User: The target is a CYTH domain-containing protein.

Target sequence: MSTQHPPTYQQVTGTPSSEQHAASGQETLVLDGRTIISAQEPFHVLYELNTSPCDAITRACDLHKVRYQLSRADGEGQVRNRLDHIYTFKEKSTFSLRDLRKHVLIEGKTSQKRTYKETLLSSGTTGWTSCTADGHFTARIPITDRLKSSSQIVWKSPDGTTAALEARPKRRADGSLTGLAQLNVEAPLKAKDLDLLVACWMARLWRESKARLDEQLPSHKWKNFKKLARYQRNMARLGGGYAAAF

Starting nanobody, numbered sequentially along the chain: QVQLVESGGGLVQAGGSLRLSCAASGFTFSLYAMAWFRRAPGKEREFVAAILRRGDVTFYTDSVKGRFTISRDHAKNTVSLQMNSLRPEDTAVYYCAAATKYSRLNSPEEYDYWGQGTRVTVSA

Structure prediction before any mutation:
């Protein structure tokens, strides 16, 4: 073998694809725009969204899992990827005036013989700094007087084990980002549990960011809606699959 | 015309420090992740460090963690690599690279543009 190439992820690990990758613990995920990257070498893109959850004003977000497969098209191993649509997040309208929490439907998709189950994510009564996917994960900021400057959100599994620690995005007063959202996975998780945790994390960020944007929008929503619709149409016309990785 | 021009290479004694710079032109710098790779004689290009397009997330290969620091300056369209506690094993030609789309940051085939390299020699 002319070994002038760096080893591919699959060649180094002997693992056929990243779809078998479960979080081994102590893995940091970073949200950069609409891509989620592992901070552990080889620094794979693990997930992509159709829009950035931190800047999205749409009523839905799509989450895709990136799957890597070794290709043998020319006698040398090449890594190919495939985007599997695993979840769509949708605002869930409540008709009841007695339910003061907000809800996101995390709608599971079927892709390549894999079926993802639907899950409801519900905010806390004071907003999206806490949330619960019943039977799966809970998120909240711990009550600690000496840690009140911390923006870290603790995600717990149903057994009370800390699954992950979330660092929230940092912003200037003008809304621009100075620090990317991160998720530090603290415990081993099966692949589908990690997928759901990431979906919950993205849905929480999406709703938290929308609440922030709604507080800052002027009363001229009609004009901004028309401009946004034109803008999104223009961006879709510019998007090729590869350039749209932003 | 896209150009990546590395500078700052040279001869340095082990334990010393060196700062590499890469000036970028011909593309919208803020849309690209930037990386440093190195190639020692007779070896493959090896990933050293990467920095995402906003400059707040960095990645390092294990052998350079704690010794090397990648940074970027959007006003000057430059990416830099500060190399401290240099070892003879760090002797290589260092290449600056840029990518707008990637699925794996440590793979050379993911990068669209490359500089010509700057030589770093670390003497014992």
């Amino acid at each position: 073998m002319s070994t002038q190439h760096p080893p591919t992820y699959q060649q180094v690990t002997g693992t056929p694809s990243s779809e078998q990758h479960a979080a081994s613990g102590q893995e940091t995920l970073v949200l950069d725009g609409r891509t989620i990257i592992s901070a552990q070498e080889p620094f794979h893109v693990l997930y992509e969204l159709n829009t950035s959850p931190c800047d999205a004003i749409t009523r839905a977000c799509d989450l895709h899992k990136v799957r890597y497969q070794l290709s043998r098209a020319d006698g040398e191993g090449q890594v190919r990827n495939r985007l599997d649509h695993i979840y769509t997040f949708k605002e869930k309208s409540t008709f009841s005036l007695r339910d003061l929490r907000k809800h996101v439907l995390i709608e599971g998709k079927t892709s390549q013989k894999r079926t993802y189950k639907e899950t409801l994510l519900s905010s806390g009564t004071t907003g999206w700094t806490s949330c619960t996917a019943d039977g799966h994960f809970t998120a909240r900021i711990p009550i600690t007087d000496r840690l009140k400057s911390s923006s870290q959100i603790v995600w717990k599994s149903p057994d009370g084990t800390t699954a992950a620690l979330e660092a929230r995005p940092k912003r200037r007063a003008d809304g621009s980002l100075t620090g990317l959202a991160q998720l530090n996975v603290e415990a081993p998780l099966k692949a589908k549990d990690l997928d759901l945790l990431v979906a919950c994390w993205m849905a929480r960020l999406w709703r938290e960011s929308k609440a922030r944007l709604d507080e800052q929008l002027p009363s001229h929503k009609w004009k901004n809606f028309k401009k946004l619709a034109r803008y999104q149409r223009n961006m879709a016309r510019l998007g090729g699959g590869y350039a749209a990785a932003f | 015309q896209v150009q990546l021009v590395e500078s700052g290479g040279g001869l340095v004694q082990a334990g010393g420090s060196l700062r590499l710079s890469c000036a970028a032109s011909g593309f919208t710098f803020s849309l690209y992740a930037m990386a440093w790779f190195r190639r020692a004689p007779g070896k493959e290009r090896e990933f050293v460090a990467a920095i995402l397009r906003r400059g707040d997330v960095t990645f390092y290969t294990d052998s350079v963690k704690g010794r090397f620091t990648i940074s970027r300056d959007h006003a000057k369209n430059t990416v830099s690599l500060q190399m401290n506690s240099l070892r003879p094993e760090d002797t290589a030609v260092y290449y600056c690279a840029a990518a707008t789309k990637y699925s794996r940051l440590n793979s050379p085939e993911e990068y669209d543009y490359w500089g010509q390299g700057t030589r770093v020699t670390v003497s014992a």

Every structure here is predicted, and every binding outcome is inferred from those structures, not measured.

In the first trial, what does the binder mutation R104Y do to binding?

Advisor: Predicted binding becomes weaker. Arg104, in the binder's CDR3, rests against target Pro42, His44 and Val79. The tyrosine variant cannot be placed reliably, so it offers no contacts to explain the loss. The starting design remains the incumbent.

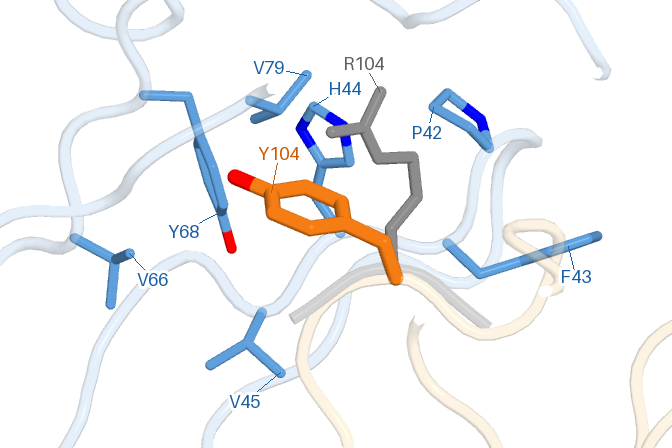
R104Y laid onto the starting pose, with the old side chain gray, the new one orange, and target residues including Pro42, His44 and Val79 blue. Dashes in these pictures mark polar contacts in a single prediction; only those that persist from model to model count as bonds in the text.

User: Is R104I harmful or helpful to the complex?

Advisor: Helpful, by a large predicted margin. Ile104 keeps target Pro42 and His44 and trades Val79 for Val12 and Tyr68. Binder Leu105 and Asn106 also gain backbone hydrogen bonds with target Pro42. A compact, branched hydrophobic side chain probably fits this largely nonpolar patch and lets the loop settle. This becomes the incumbent.

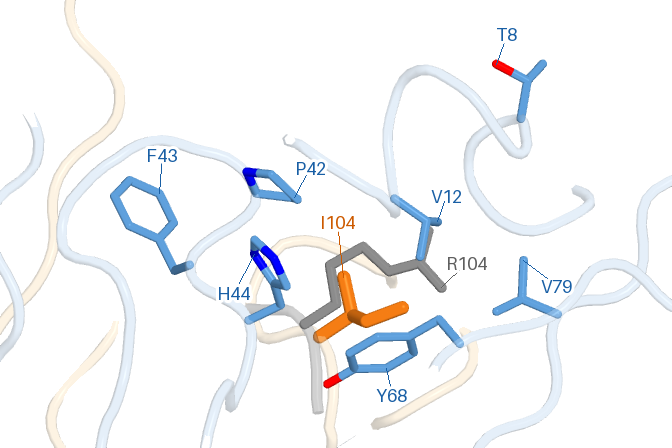
R104I among target Val12, Pro42, His44 and Tyr68.

User: I only have budget for variants that improve binding. Does D56L qualify?

Advisor: It qualifies; predicted binding goes up. In CDR2, Asp56 touches only target Leu180, whereas Leu56 lies along Leu177, Thr178, Gly179 and Leu180. The leucines of this target loop plausibly suit a nonpolar neighbor better than a carboxylate. D56L is carried forward.

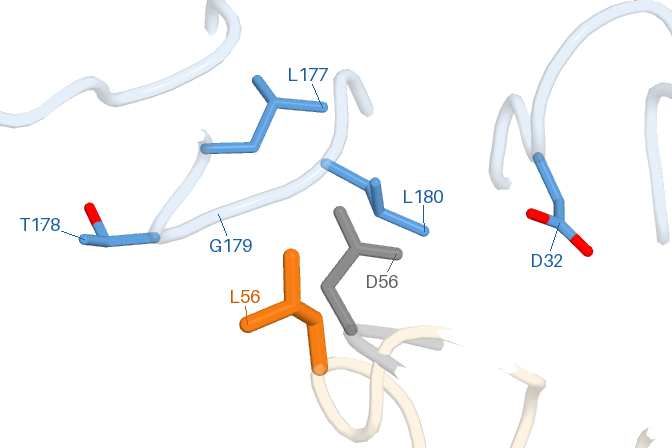
D56L beside the target loop from Leu177 to Leu180.

User: Is the binder worse than the incumbent after S103L?

Advisor: No, it is predicted to bind better. Ser103 in CDR3 hydrogen-bonds to target Asn81 and, through its backbone, to Val45 and Tyr68. Leucine retains only the Val45 bond but packs against all three, suggesting that filling this space outweighs the lost polar contacts. S103L joins the incumbent.

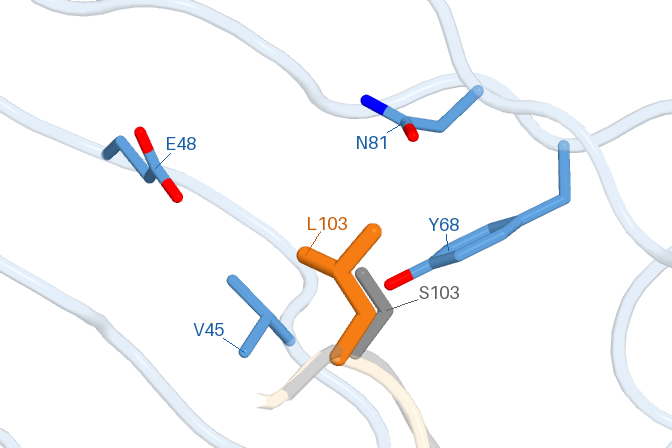
S103L near target Val45, Tyr68 and Asn81.

User: What consequence does the reversion I104R have?

Advisor: Modelled binding weakens, so Ile104 stays. In the incumbent it touches target Thr8, Val12, Pro42, His44 and Tyr68, while arginine holds only Pro42 and His44. Binder Asn106 also loses its hydrogen bond to target Thr8. The long, charged side chain seems to fill this patch poorly.

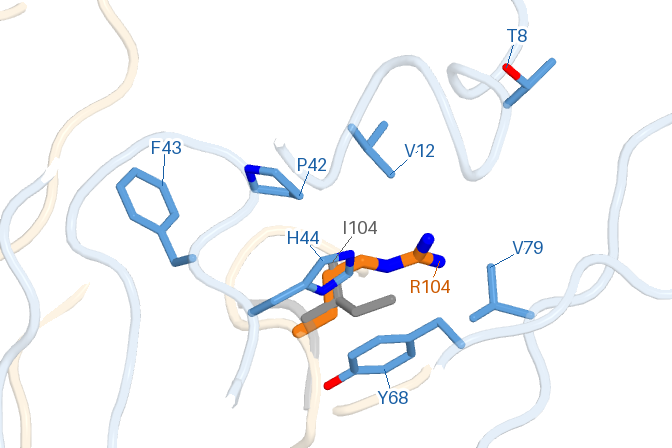
I104R among target Thr8, Val12, Pro42, His44 and Tyr68.

User: Does I104N help or harm the complex?

Advisor: It is predicted to harm it. Asn104 keeps target Val12 and His44 but gives up Thr8, Pro42 and Tyr68, and binder Leu105 loses its backbone bond with Pro42. Asparagine is close to isoleucine in size, so nonpolar character probably matters too. The incumbent stands.

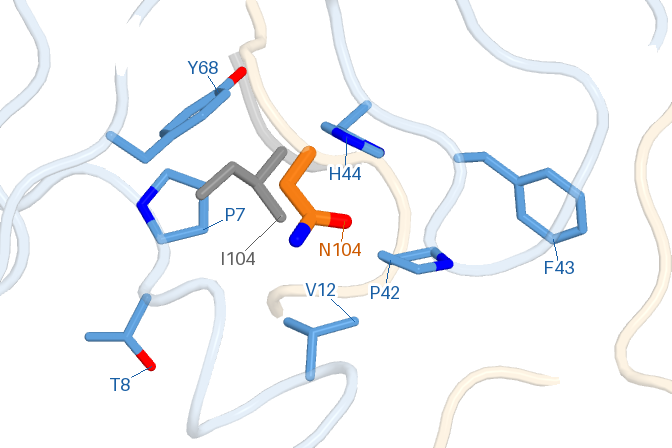
I104N near target Thr8, Val12, Pro42 and His44.

User: Do F59L and L105N together earn a place in my budget?

Advisor: They don't; predicted binding drops sharply. In the incumbent, CDR2's Phe59 covers target Ile37, Ala39 and Phe43, while CDR3's Leu105 leans on Phe43 and makes backbone bonds with it and Pro42. The variant has no dependable pose. Reduced hydrophobic cover around Phe43 is a plausible cause, but this trial cannot apportion blame. Neither mutation is kept.

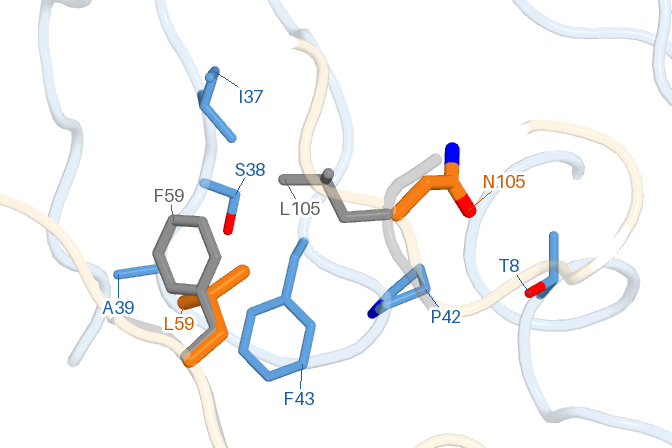
F59L and L105N laid onto the incumbent's pose, near target Ile37, Ala39, Pro42 and Phe43.

User: Does R54G leave a worse binder than the incumbent?

Advisor: No, it is expected to bind about the same. Arg54 in CDR2 forms a salt bridge with target Asp32 and touches Leu177, whereas glycine makes no lasting contact. Binder Arg53 and Tyr102 also lose their polar links to Asp32, though Val57 now touches it. The contacts don't explain why this costs so little. The incumbent keeps Arg54.

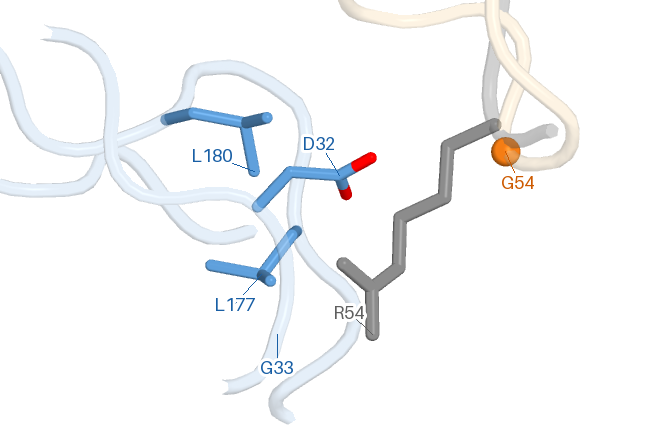
R54G beside target Asp32 and Leu177.

User: How does L56W affect binding?

Advisor: Computed binding becomes weaker. Trp56 meets the same target stretch as leucine, Leu177 to Leu180, while binder Arg54 loses its salt bridge to Asp32 and binder Asn106 its hydrogen bond to Thr8. The larger ring finds no new partner and may disturb the fit elsewhere. Leu56 stays.

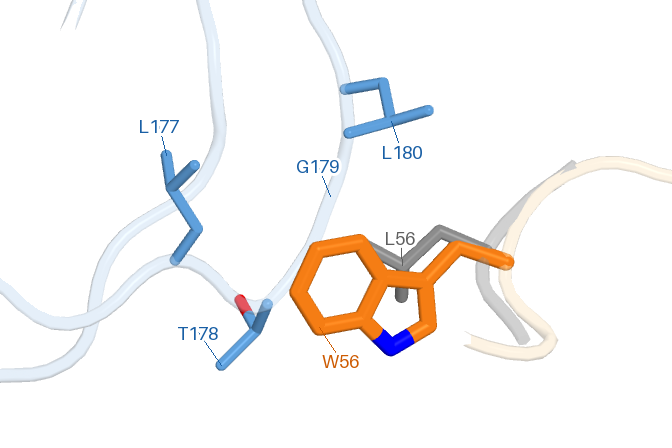
L56W along target Leu177, Thr178, Gly179 and Leu180.

User: Is the pair V57I and L103G helpful or harmful?

Advisor: Very harmful, by prediction. Ile57 in CDR2 touches target Val30 and Leu180 just as valine does. Gly103 keeps the backbone bond with target Val45 but loses leucine's packing against Val45, Tyr68 and Asn81. The emptied space and a more flexible loop are likely causes, although neither mutation is tested alone. Both are dropped.

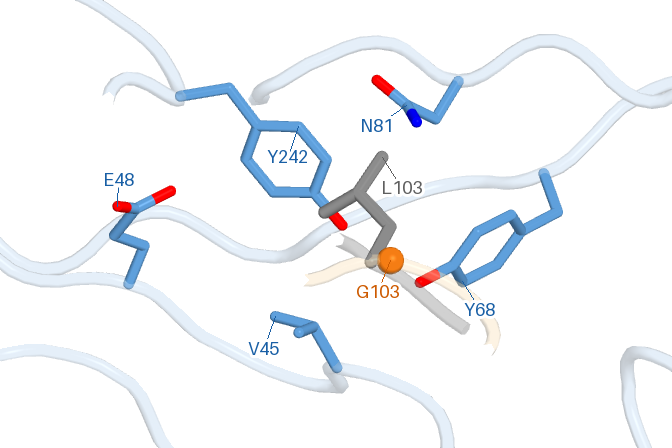
L103G near target Val45, Tyr68 and Asn81.

User: Does Y102W with L103F qualify as an improvement?

Advisor: It does; modelled binding goes up. In CDR3, Tyr102's hydrogen bond to target Asp32 gives way to Trp102 packing against Ile37 and Val45. Phe103 keeps leucine's contacts, reaches target Val66 and adds a hydrogen bond from its backbone to Tyr68. The larger side chains appear to cover this hydrophobic surface more fully, but the credit belongs to the pair. Both enter the incumbent.

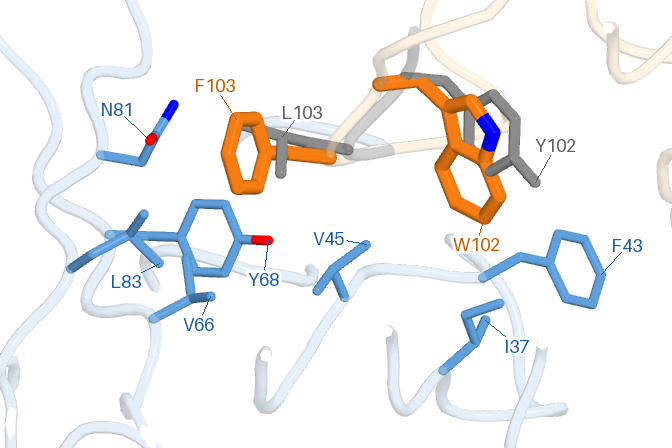
Y102W and L103F among target Ile37, Val45, Val66 and Tyr68.

User: Is the binder worse after W102M?

Advisor: Yes, it is predicted to bind worse than the incumbent. Met102 leaves target Ile37 and Val45 and instead meets Tyr242, through packing and a backbone hydrogen bond. That apparently fails to replace the broad indole ring's contribution, so Trp102 stays.

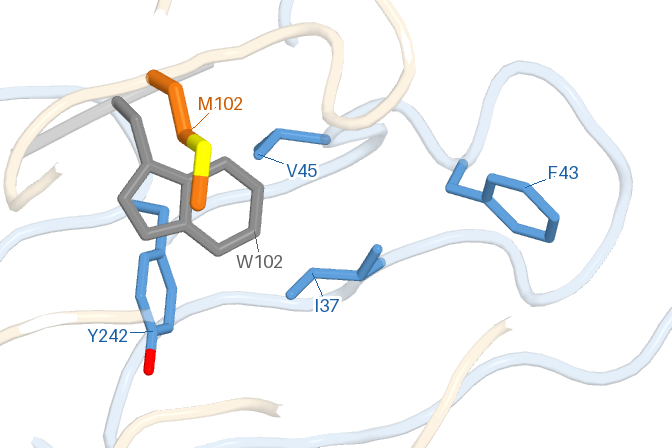
W102M with target Ile37, Val45 and Tyr242.

User: What happens to binding with I104H?

Advisor: It becomes much weaker in the prediction. Ile104 now sits against target Thr8, Pro42, Tyr68 and Val79, whereas histidine touches Pro42, His44 and Tyr68. The binder shifts on the target, and its Asn106 loses the hydrogen bond to Thr8. A flat, polar ring may mismatch both the shape and the chemistry here. The incumbent is unchanged.

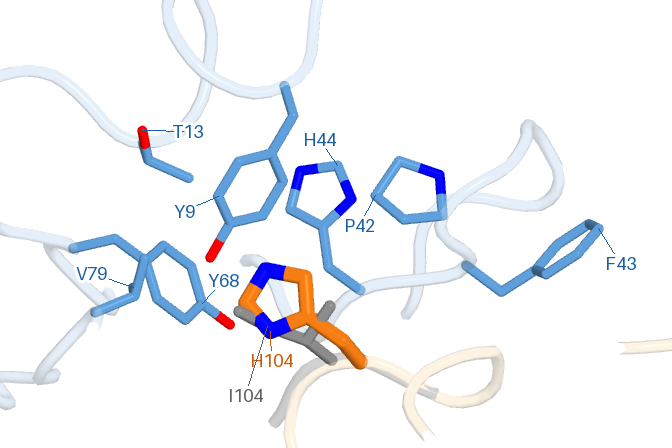
I104H among target Pro42, His44, Tyr68 and Val79.

User: Is I104F harmful or helpful?

Advisor: Harmful, according to the prediction. Phe104 keeps target Pro42 and Tyr68 but exchanges Thr8 and Val79 for Val12 and His44. Binder Phe103, Leu105 and Asn106 lose hydrogen bonds to target Tyr68, Pro42 and Thr8, respectively. Hydrophobicity alone seems insufficient, since a bulky ring may displace the surrounding loop. Ile104 is retained.

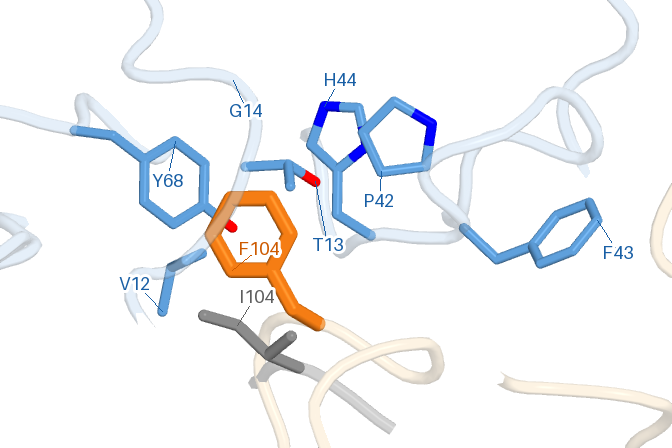
I104F near target Val12, Pro42, His44 and Tyr68.

User: If I pay only for better binding, does R54A qualify?

Advisor: It doesn't; predicted binding is flat. Alanine gives up arginine's contacts with target Asp32 and Leu177 and forms no stable replacement. Together with R54G, this suggests that the Arg54 salt bridge adds little net benefit. The mutation is not adopted.

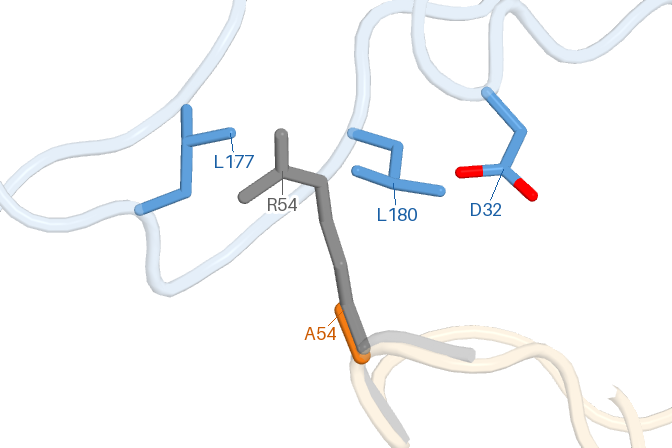
R54A beside target Asp32, Leu177 and Leu180.

User: Which design is best overall?

Advisor: The incumbent carrying D56L, Y102W, S103F and R104I relative to the start. It is predicted to bind far better than the starting nanobody, with a confidently modelled interface.

Final sequence: QVQLVESGGGLVQAGGSLRLSCAASGFTFSLYAMAWFRRAPGKEREFVAAILRRGLVTFYTDSVKGRFTISRDHAKNTVSLQMNSLRPEDTAVYYCAAATKWFILNSPEEYDYWGQGTRVTVSA

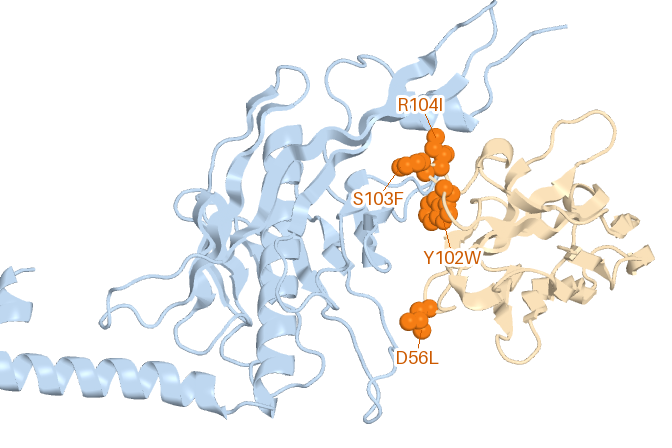
The whole final complex, with the target pale blue, the binder pale orange and the side chains that differ from the start as orange spheres.

User: What does this target want from a binder?

Advisor: The predictions favor well-fitted hydrophobic side chains on a CDR3 whose backbone hydrogen-bonds to target Pro42, Phe43 and Val45. Binder position 104 prefers compact, branched isoleucine, set against target Pro42 and Tyr68. Positions 102 and 103 do best as an aromatic pair, tryptophan and phenylalanine, over target Ile37, Val45, Val66 and Tyr68.

In CDR2, the predictions favor leucine at 56 along the target's Leu177 to Leu180 loop, and keeping Phe59 together with CDR3's Leu105 around target Phe43. Binder position 54 tolerates small residues despite the lost salt bridge.

They disfavor charged, polar or aromatic residues at 104, aspartate or tryptophan at 56, and methionine at 102. Removing the side chain at 103 or reducing the nonpolar cover at 59 and 105 also looks costly, though that evidence comes from paired mutations.